User: How does a small protein grip a site made mostly of β-strands, where backbone groups need hydrogen-bond partners and greasy side chains sit among charged ones? The target is a peptidase A2 domain-containing protein from Chlamydomonadales.

Target sequence: MCERLLGELCVRVRVMCRVKIRGNIINVFLLVDTGAPVTEFSPSVFTALGCDAVPVAAMVNLGGYRRTQVRLCDQGEHGNHRDIPILGADFMKRHNCLLQVNYADETVTIRFP

Starting minibinder: RYTVEVTFRLRRLDDGRKQVTVQVKVLDENGEVVEEYFWPMTFPADSPPNVEPVVDLPDGRVVDVIRSIR

Co-folded model of the target and the binder:
């Protein structure tokens, strides 16, 4: 009997977005997380974008979506910021994205209009 | 203007291997599919239980995303 994978494996959907700010361009791998209210970058992403000081928030071009607000992710229990950039609900709401998890079909679908 | 739809399908094969299939559809304003891509990947049975397929979301072009993954 073949067991279902969605209930057995932790499936994390990541998207790679080209991020541009002030002439700097990098590729950022973002975890798609509807449980996160805001889209967050880790400090290392801001450093790679050429920020001398890590900002609390910035406006970036994210994957062709201009004027996308991103924030510095929250500090962890030991005062360290998580090093996992997150594509949050604010982005998905603003751009009318769809995230569907269908356990009967064992599929995850993301739509970017 | 085009809509991009990415679907991940996960299966455990009869021999215990793990299969992840990425299907990408590019839809026009009428919801009709104008481009479609299919990318199956197979992993060993003893691979980590946490498989994270990655899709590049470039400047609105799905074709570039798939080529960037490989």
């Amino acid at each position: 009997m073949c067991e279902r994978l969605l209930g057995e494996l932790c499936v994390r959907v990541r998207v790679m977005c080209r991020v541009k700010i002030r002439g700097n361009i990098i590729n950022v791998f973002l975890l798609v997380d509807t449980g996160a209210p805001v889209t967050e970058f880790s400090p290392s992403v801001f450093t790679a974008l050429g920020c001398d000081a890590v900002p609390v928030a910035a406006m970036v071009n994210l994957g062709g979506y201009r004027r996308t607000q991103v924030r510095l992710c929250d500090q962890g229990e030991h005062g360290n910021h998580r090093d996992i950039p997150i594509l949050g609900a604010d982005f998905m709401k603003r751009h009318n994205c769809l995230l569907q998890v269908n356990y009967a079909d064992e599929t995850v679908t993301i739509r970017f209009p | 203007r085009y809509t991009v739809e990415v679907t991940f399908r996960l299966r455990r094969l009869d021999d215990g291997r793990k299969q992840v299939t990425v299907q990408v559809k590019v839809l026009d304003e009428n919801g009709e599919v104008v481009e479609e891509y299919f990318w199956p990947m197979t992993f060993p049975a003893d691979s980590p239980p946490n498989v994270e397929p990655v899709v590049d979301l470039p400047d609105g072009r799905v074709v570039d995303v798939i080529r960037s993954i490989r």

Model: It can pair its own strands with the target's. Here the binder's first strand runs along target E106 to F112, while its fourth strand and the following loop lie near target R12 to C17. All structures and binding effects here are computed, not measured. Each variant is compared with the reference, the best design so far, and mutations are always in the binder.

User: What do E52R and D56E do in the fourth strand?

Model: Predicted binding is weaker. Binder E52 forms salt bridges with target R12 and R14, whereas arginine only grazes target F29. The pose shifts, and E56 pairs with target R18, but that apparently cannot offset placing a positive charge beside arginines.

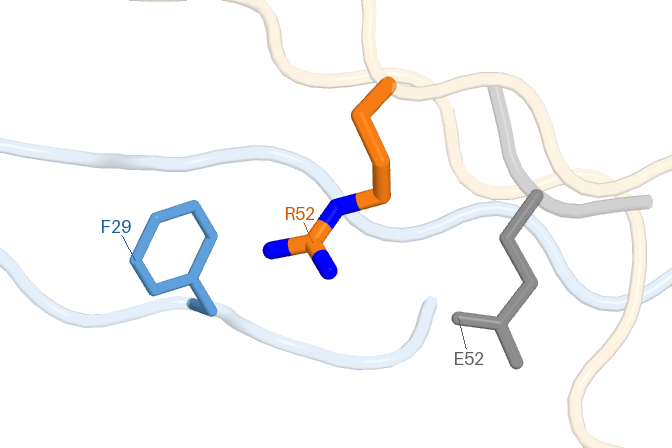
E52R near target F29, with the old binder overlaid on the new pose, the old side chain gray, the new one orange and target residues blue. In every panel, a dashed line is a polar contact in that particular model; the description keeps to bonds found in a majority of the models.

User: And P53Y with D56V?

Model: Predicted binding is essentially unchanged. Tyrosine supplies the backbone NH that proline lacks, hydrogen-bonds to the backbone of target R14 and touches target V11. Binder V56 rests against target M16. These added contacts bring no clear benefit, so the starting design remains the reference.

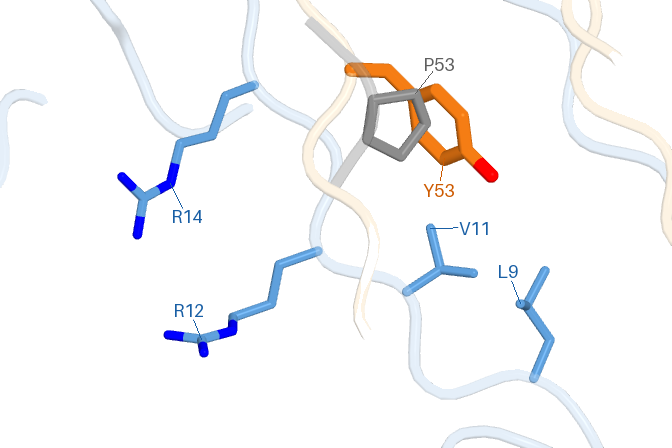
P53Y with target L9, V11, R12 and R14.

User: How about T7I and R11F in the first strand?

Model: This is a poorer predicted binder. Isoleucine touches target T109 but lacks the hydroxyl with which binder T7 hydrogen-bonds to it. Position 11 goes from no steady contact to brushing target E106, and the pose moves. The lost hydrogen bond may be the cost.

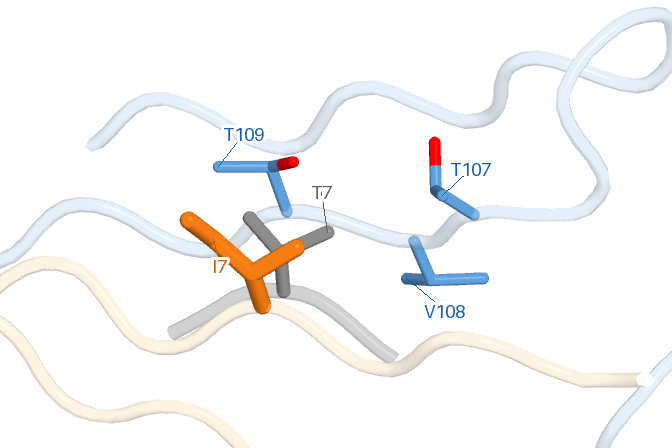
T7I with target T107, V108 and T109.

User: What happens with E5A and D56H?

Model: There is a large predicted loss. Binder E5 lies against target T109 and forms a salt bridge with target R111, which alanine cannot do, while D56 only skims target M16. That points toward E5A, but the variant has no reliable pose to inspect.

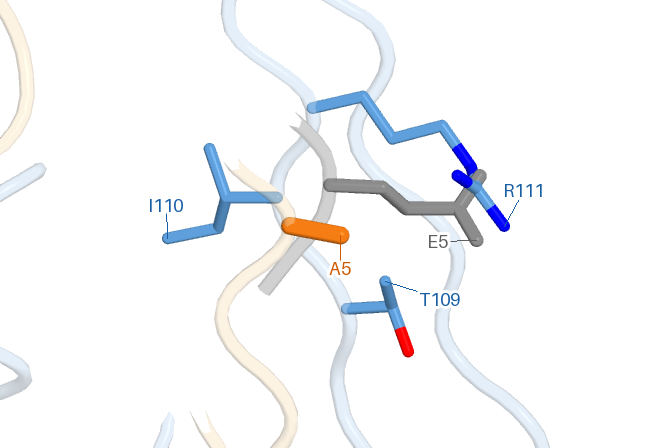
E5A with target T109, I110 and R111.

User: What about E5T with L57F, in the loop after the fourth strand?

Model: The modelled interaction gets weaker. Threonine loses the salt bridge and hardly reaches target R111. Phenylalanine keeps the leucine's contacts with target C17 and F112 and adds Y65, yet the pair still falls short.

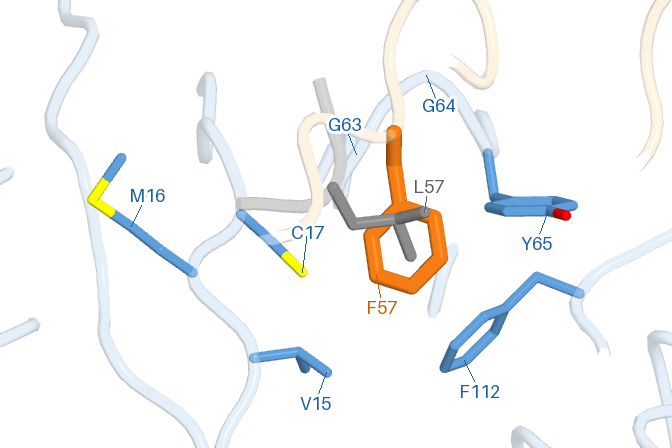
L57F with target V15, C17, Y65, F112 and their neighbors.

User: And R9L with R11M?

Model: They are predicted to diminish binding sharply. Binder R9 hydrogen-bonds to the backbone of target D105 and lies against target T107, and leucine's side chain cannot donate that bond. Binder R11 has no steady contact. With no dependable pose for the variant, the cause stays uncertain.

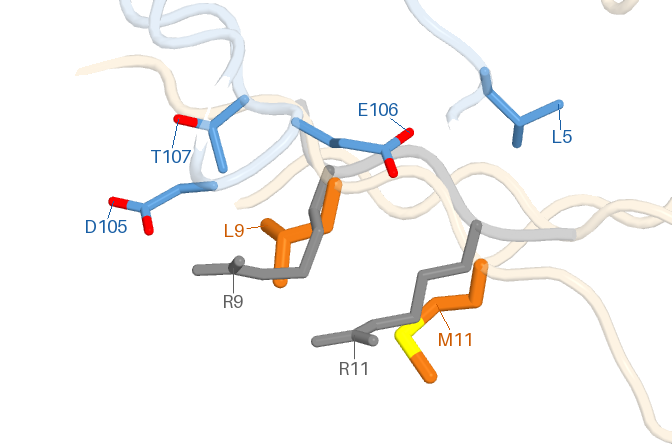
R9L and R11M overlaid on the reference pose, with target L5, D105, E106 and T107.

User: How do E5S and K18R fare?

Model: Predicted binding is weaker. Serine, like threonine, is too short and uncharged to replace the glutamate's bridge to target R111. In the binder's second strand, R18 also gives up the lysine's contact with target L9. The losses at position 5 all fit a need for that bridge.

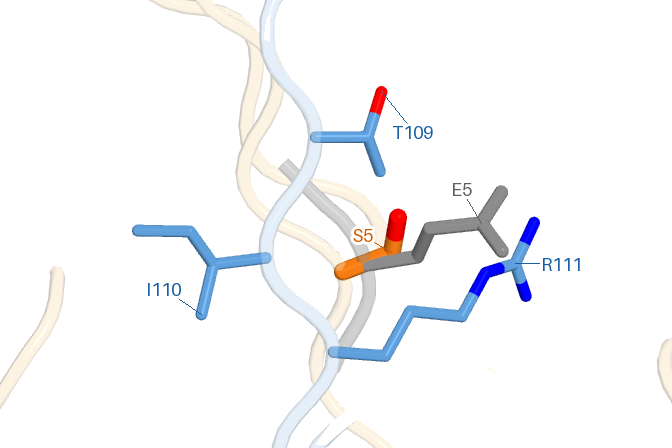
E5S with target T109, I110 and R111.

User: What about R9K and D56G?

Model: The result is a predicted loss. Lysine preserves the arginine's contacts with target D105 and T107, while glycine loses only a faint touch on target M16, and the pose shifts. The contacts explain little, though glycine might loosen the binder's strand.

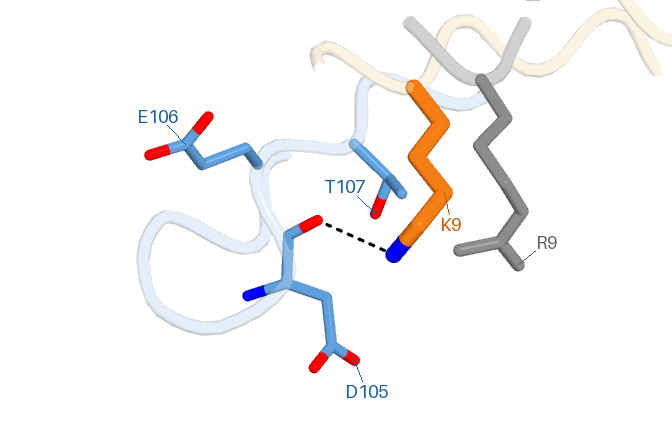
R9K with target D105, E106 and T107.

User: And V6I with P58K?

Model: This is a far better predicted binder, and it becomes the reference. Binder I6 keeps the backbone bond to target I110, and K58 loses the proline's light contact with target R18 and G63. The pose shifts, so binder F8 reaches target V11, binder V20 meets target L9, and binder K18 bridges to target E8. The gain may come from this reseating, but neither mutation can be credited alone.

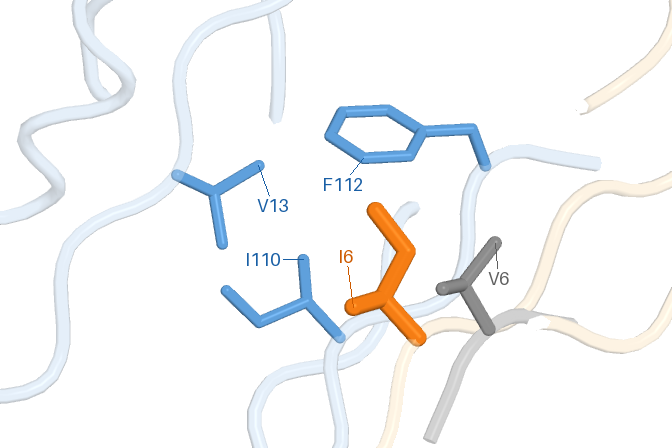
V6I with target V13, I110 and F112.

User: What do F8L and P53V do on that background?

Model: They are predicted to boost binding, and both carry forward into the reference. Leucine keeps the contact with target V11 and the backbone bond to target V108, though it no longer reaches V13. Binder V53 adds a backbone bond with target R12 to the one with R14, and binder V51 now pairs with target C10 and R12. Valine suits strands better than proline, so longer pairing is a plausible reason, although F8L may contribute.

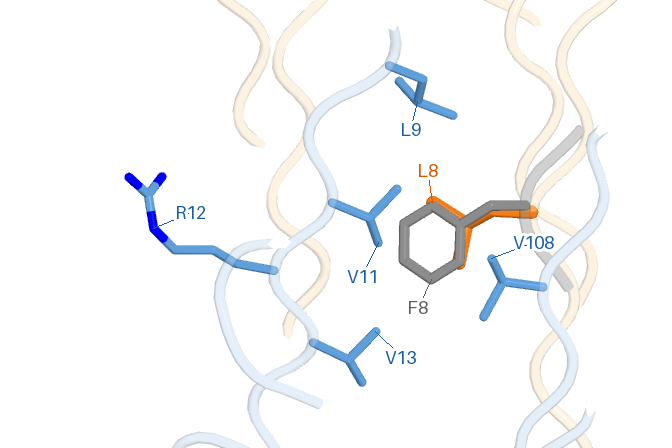
F8L with target L9, V11, R12, V13 and V108.

User: How about L57F and G60R, both in the loop?

Model: The modelled interaction gets weaker. Binder L57 already nestles among target V15, C17, Y65 and F112, and phenylalanine adds L87 and F91. Binder R60 makes new hydrogen bonds to target Y65 and the backbone of F112 and P113. However, binder L10 loses packing against target L9 and E106, and binder V54 against target R14, so a fuller loop may unsettle the strands.

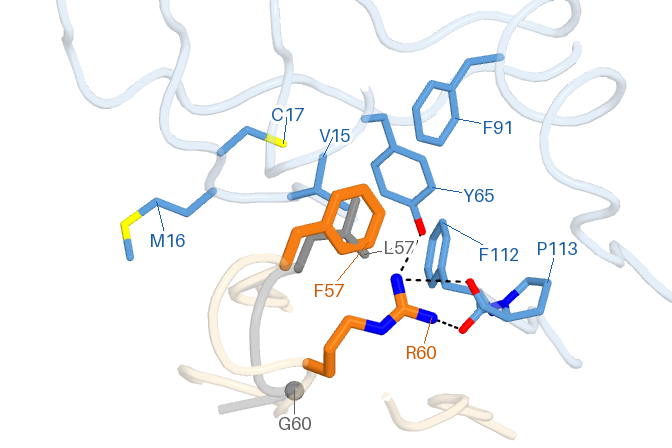
L57F and G60R with target V15, C17, Y65, F91, F112, P113 and M16.

User: And L57F with N50D?

Model: Predicted binding is weaker. Binder D50 keeps the asparagine's contact with target C10 and gains a salt bridge with target R12, while F57 reaches target F91. Yet binder L10 again loses its packing on target L9 and E106, and binder P49 leaves target L9.

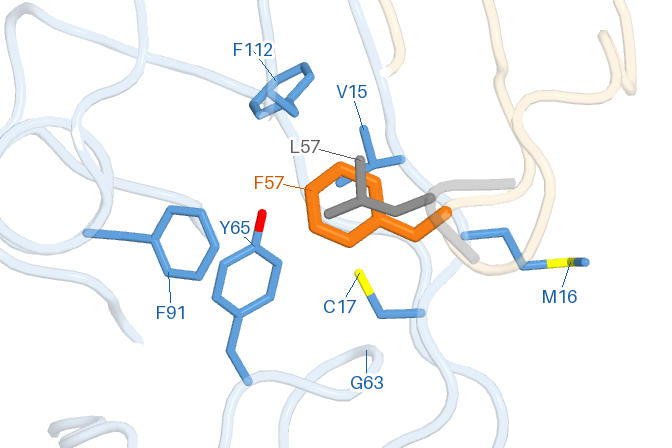
L57F with target V15, C17, Y65, F91, F112 and nearby residues.

User: What if N50D comes with K58E instead?

Model: Predicted binding stays about level, and the reference stands. Binder D50 again bridges to target R12. Where K58 only brushes target R18, glutamate lies against R18, G63 and G64 and hydrogen-bonds to the G64 backbone. Since N50D is tolerated here, L57F is the likelier cause of the preceding loss.

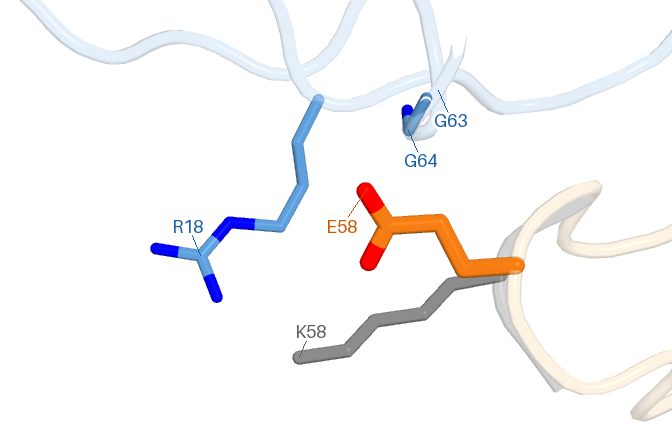
K58E with target R18, G63 and G64.

User: What about E52R together with L57F?

Model: This is a much poorer predicted binder. Position 52 trades its salt bridge with target R14 for a like charge close to it. Binder F57 loses the leucine's contacts with target V15 and Y65 and its backbone bond to M16. Binder K18 also parts from target E8. Repulsion and a poor loop fit may compound each other.

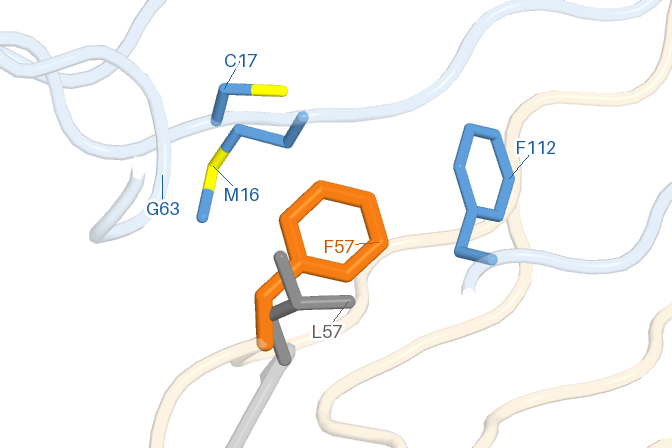
L57F with target M16, C17, G63 and F112, the old binder overlaid on the new pose.

User: And E52R with V54A?

Model: The pair gives a predicted loss. Binder R52 again sits near target R14, presumably repelled. Alanine touches target M16 instead of the valine's partners, R14 and F29, and binder V55 loses its backbone bond to M16. Every variant carrying E52R is consistent with this patch preferring an acid.

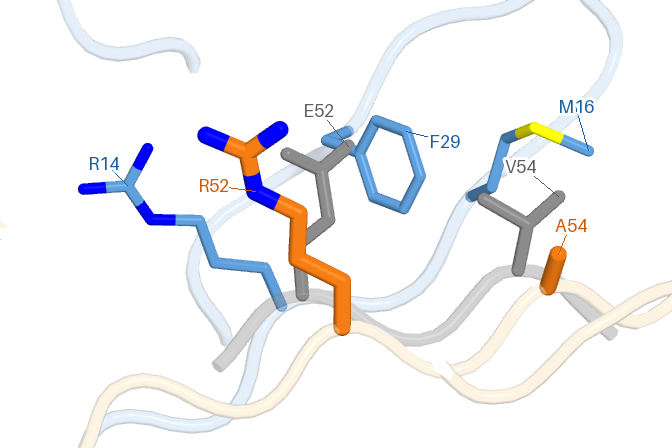
E52R and V54A with target R14, M16 and F29, the old binder overlaid on the new pose.

User: How do L10Q and V20R fare?

Model: They are predicted to diminish binding. Glutamine keeps the backbone bond to target E106 and adds another hydrogen bond there, but both mutations give up contact with target L9. Binder K18 also loses its bridge to target E8. Polar side chains seem ill suited to covering that leucine.

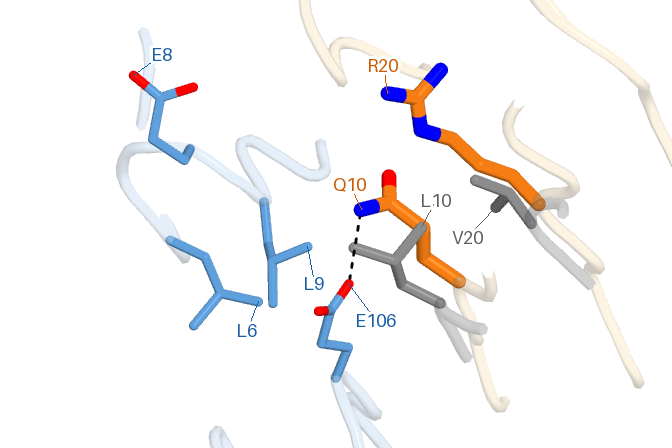
L10Q and V20R with target L6, E8, L9 and E106.

User: What about I6V and V51I?

Model: The modelled interaction gets weaker. Both positions keep their backbone bonds, 6 with target I110 and 51 with target C10 and R12. Elsewhere, binder R12 loses its salt bridge with target E8, and binder V54 slips off target R14. This fits isoleucine helping at 6, though V51I could also be responsible.

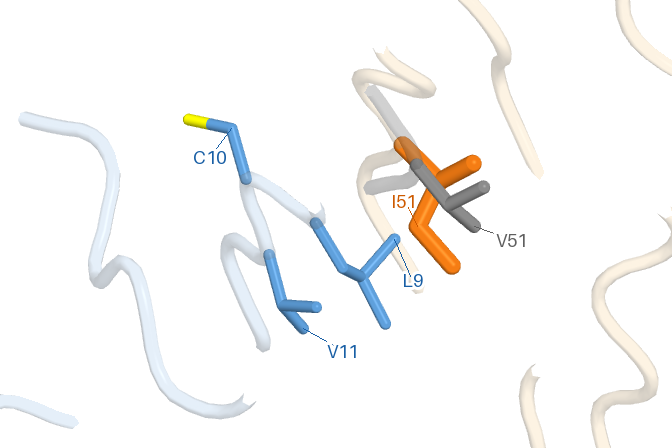
V51I with target L9, C10 and V11.

User: And I6Q with L57M?

Model: Predicted binding is much weaker. Glutamine retains the backbone bond to target I110 but puts a polar group in a greasy neighborhood. Methionine keeps target V15 and F112 while losing C17, Y65 and the backbone bond to M16. Binder E52 loses its bridge to target R14 as well. Either mutation could be loosening the fit.

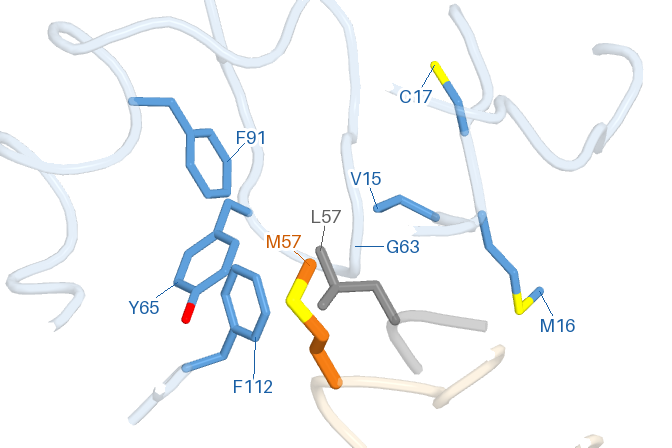
L57M with target V15, C17, Y65, F112 and surrounding residues.

User: Which design is best overall, and what does this target want?

Model: The best carries V6I, F8L, P53V and P58K. It is a far better predicted binder than the start, with a confidently modelled interface.

Final sequence: RYTVEITLRLRRLDDGRKQVTVQVKVLDENGEVVEEYFWPMTFPADSPPNVEVVVDLKDGRVVDVIRSIR

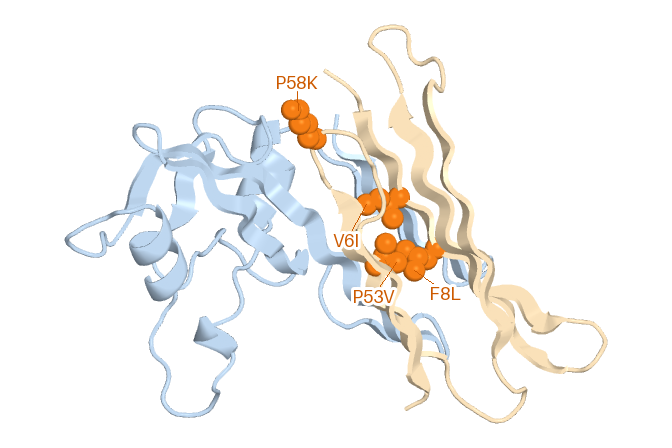
The final complex, with the target pale blue, the binder pale orange and side chains that differ from the start as orange spheres.

The predictions favor backbone pairing along two edges: binder 4, 6, 8 and 10 with target F112, I110, V108 and E106, and binder 49 to 57 with target C10 to M16. Since mutations come in pairs, individual preferences are inferences.

They favor aliphatic side chains at binder 6, 8, 51, 53 and 54, nonpolar ones at 10 and 20 over target L9, and leucine at 57 among target V15, C17, Y65 and F112. Around these, they favor glutamates at binder 5 and 52 facing target R111 and R14, threonine at 7 for target T109, arginine at 9, and binder R12 and K18 near target E8.

They disfavor a positive charge at 52, short neutral residues at 5, polar residues at 6, 10 or 20, and phenylalanine or methionine at 57. Extra local contacts do not reliably improve predicted binding, especially when the paired strands lose contacts elsewhere.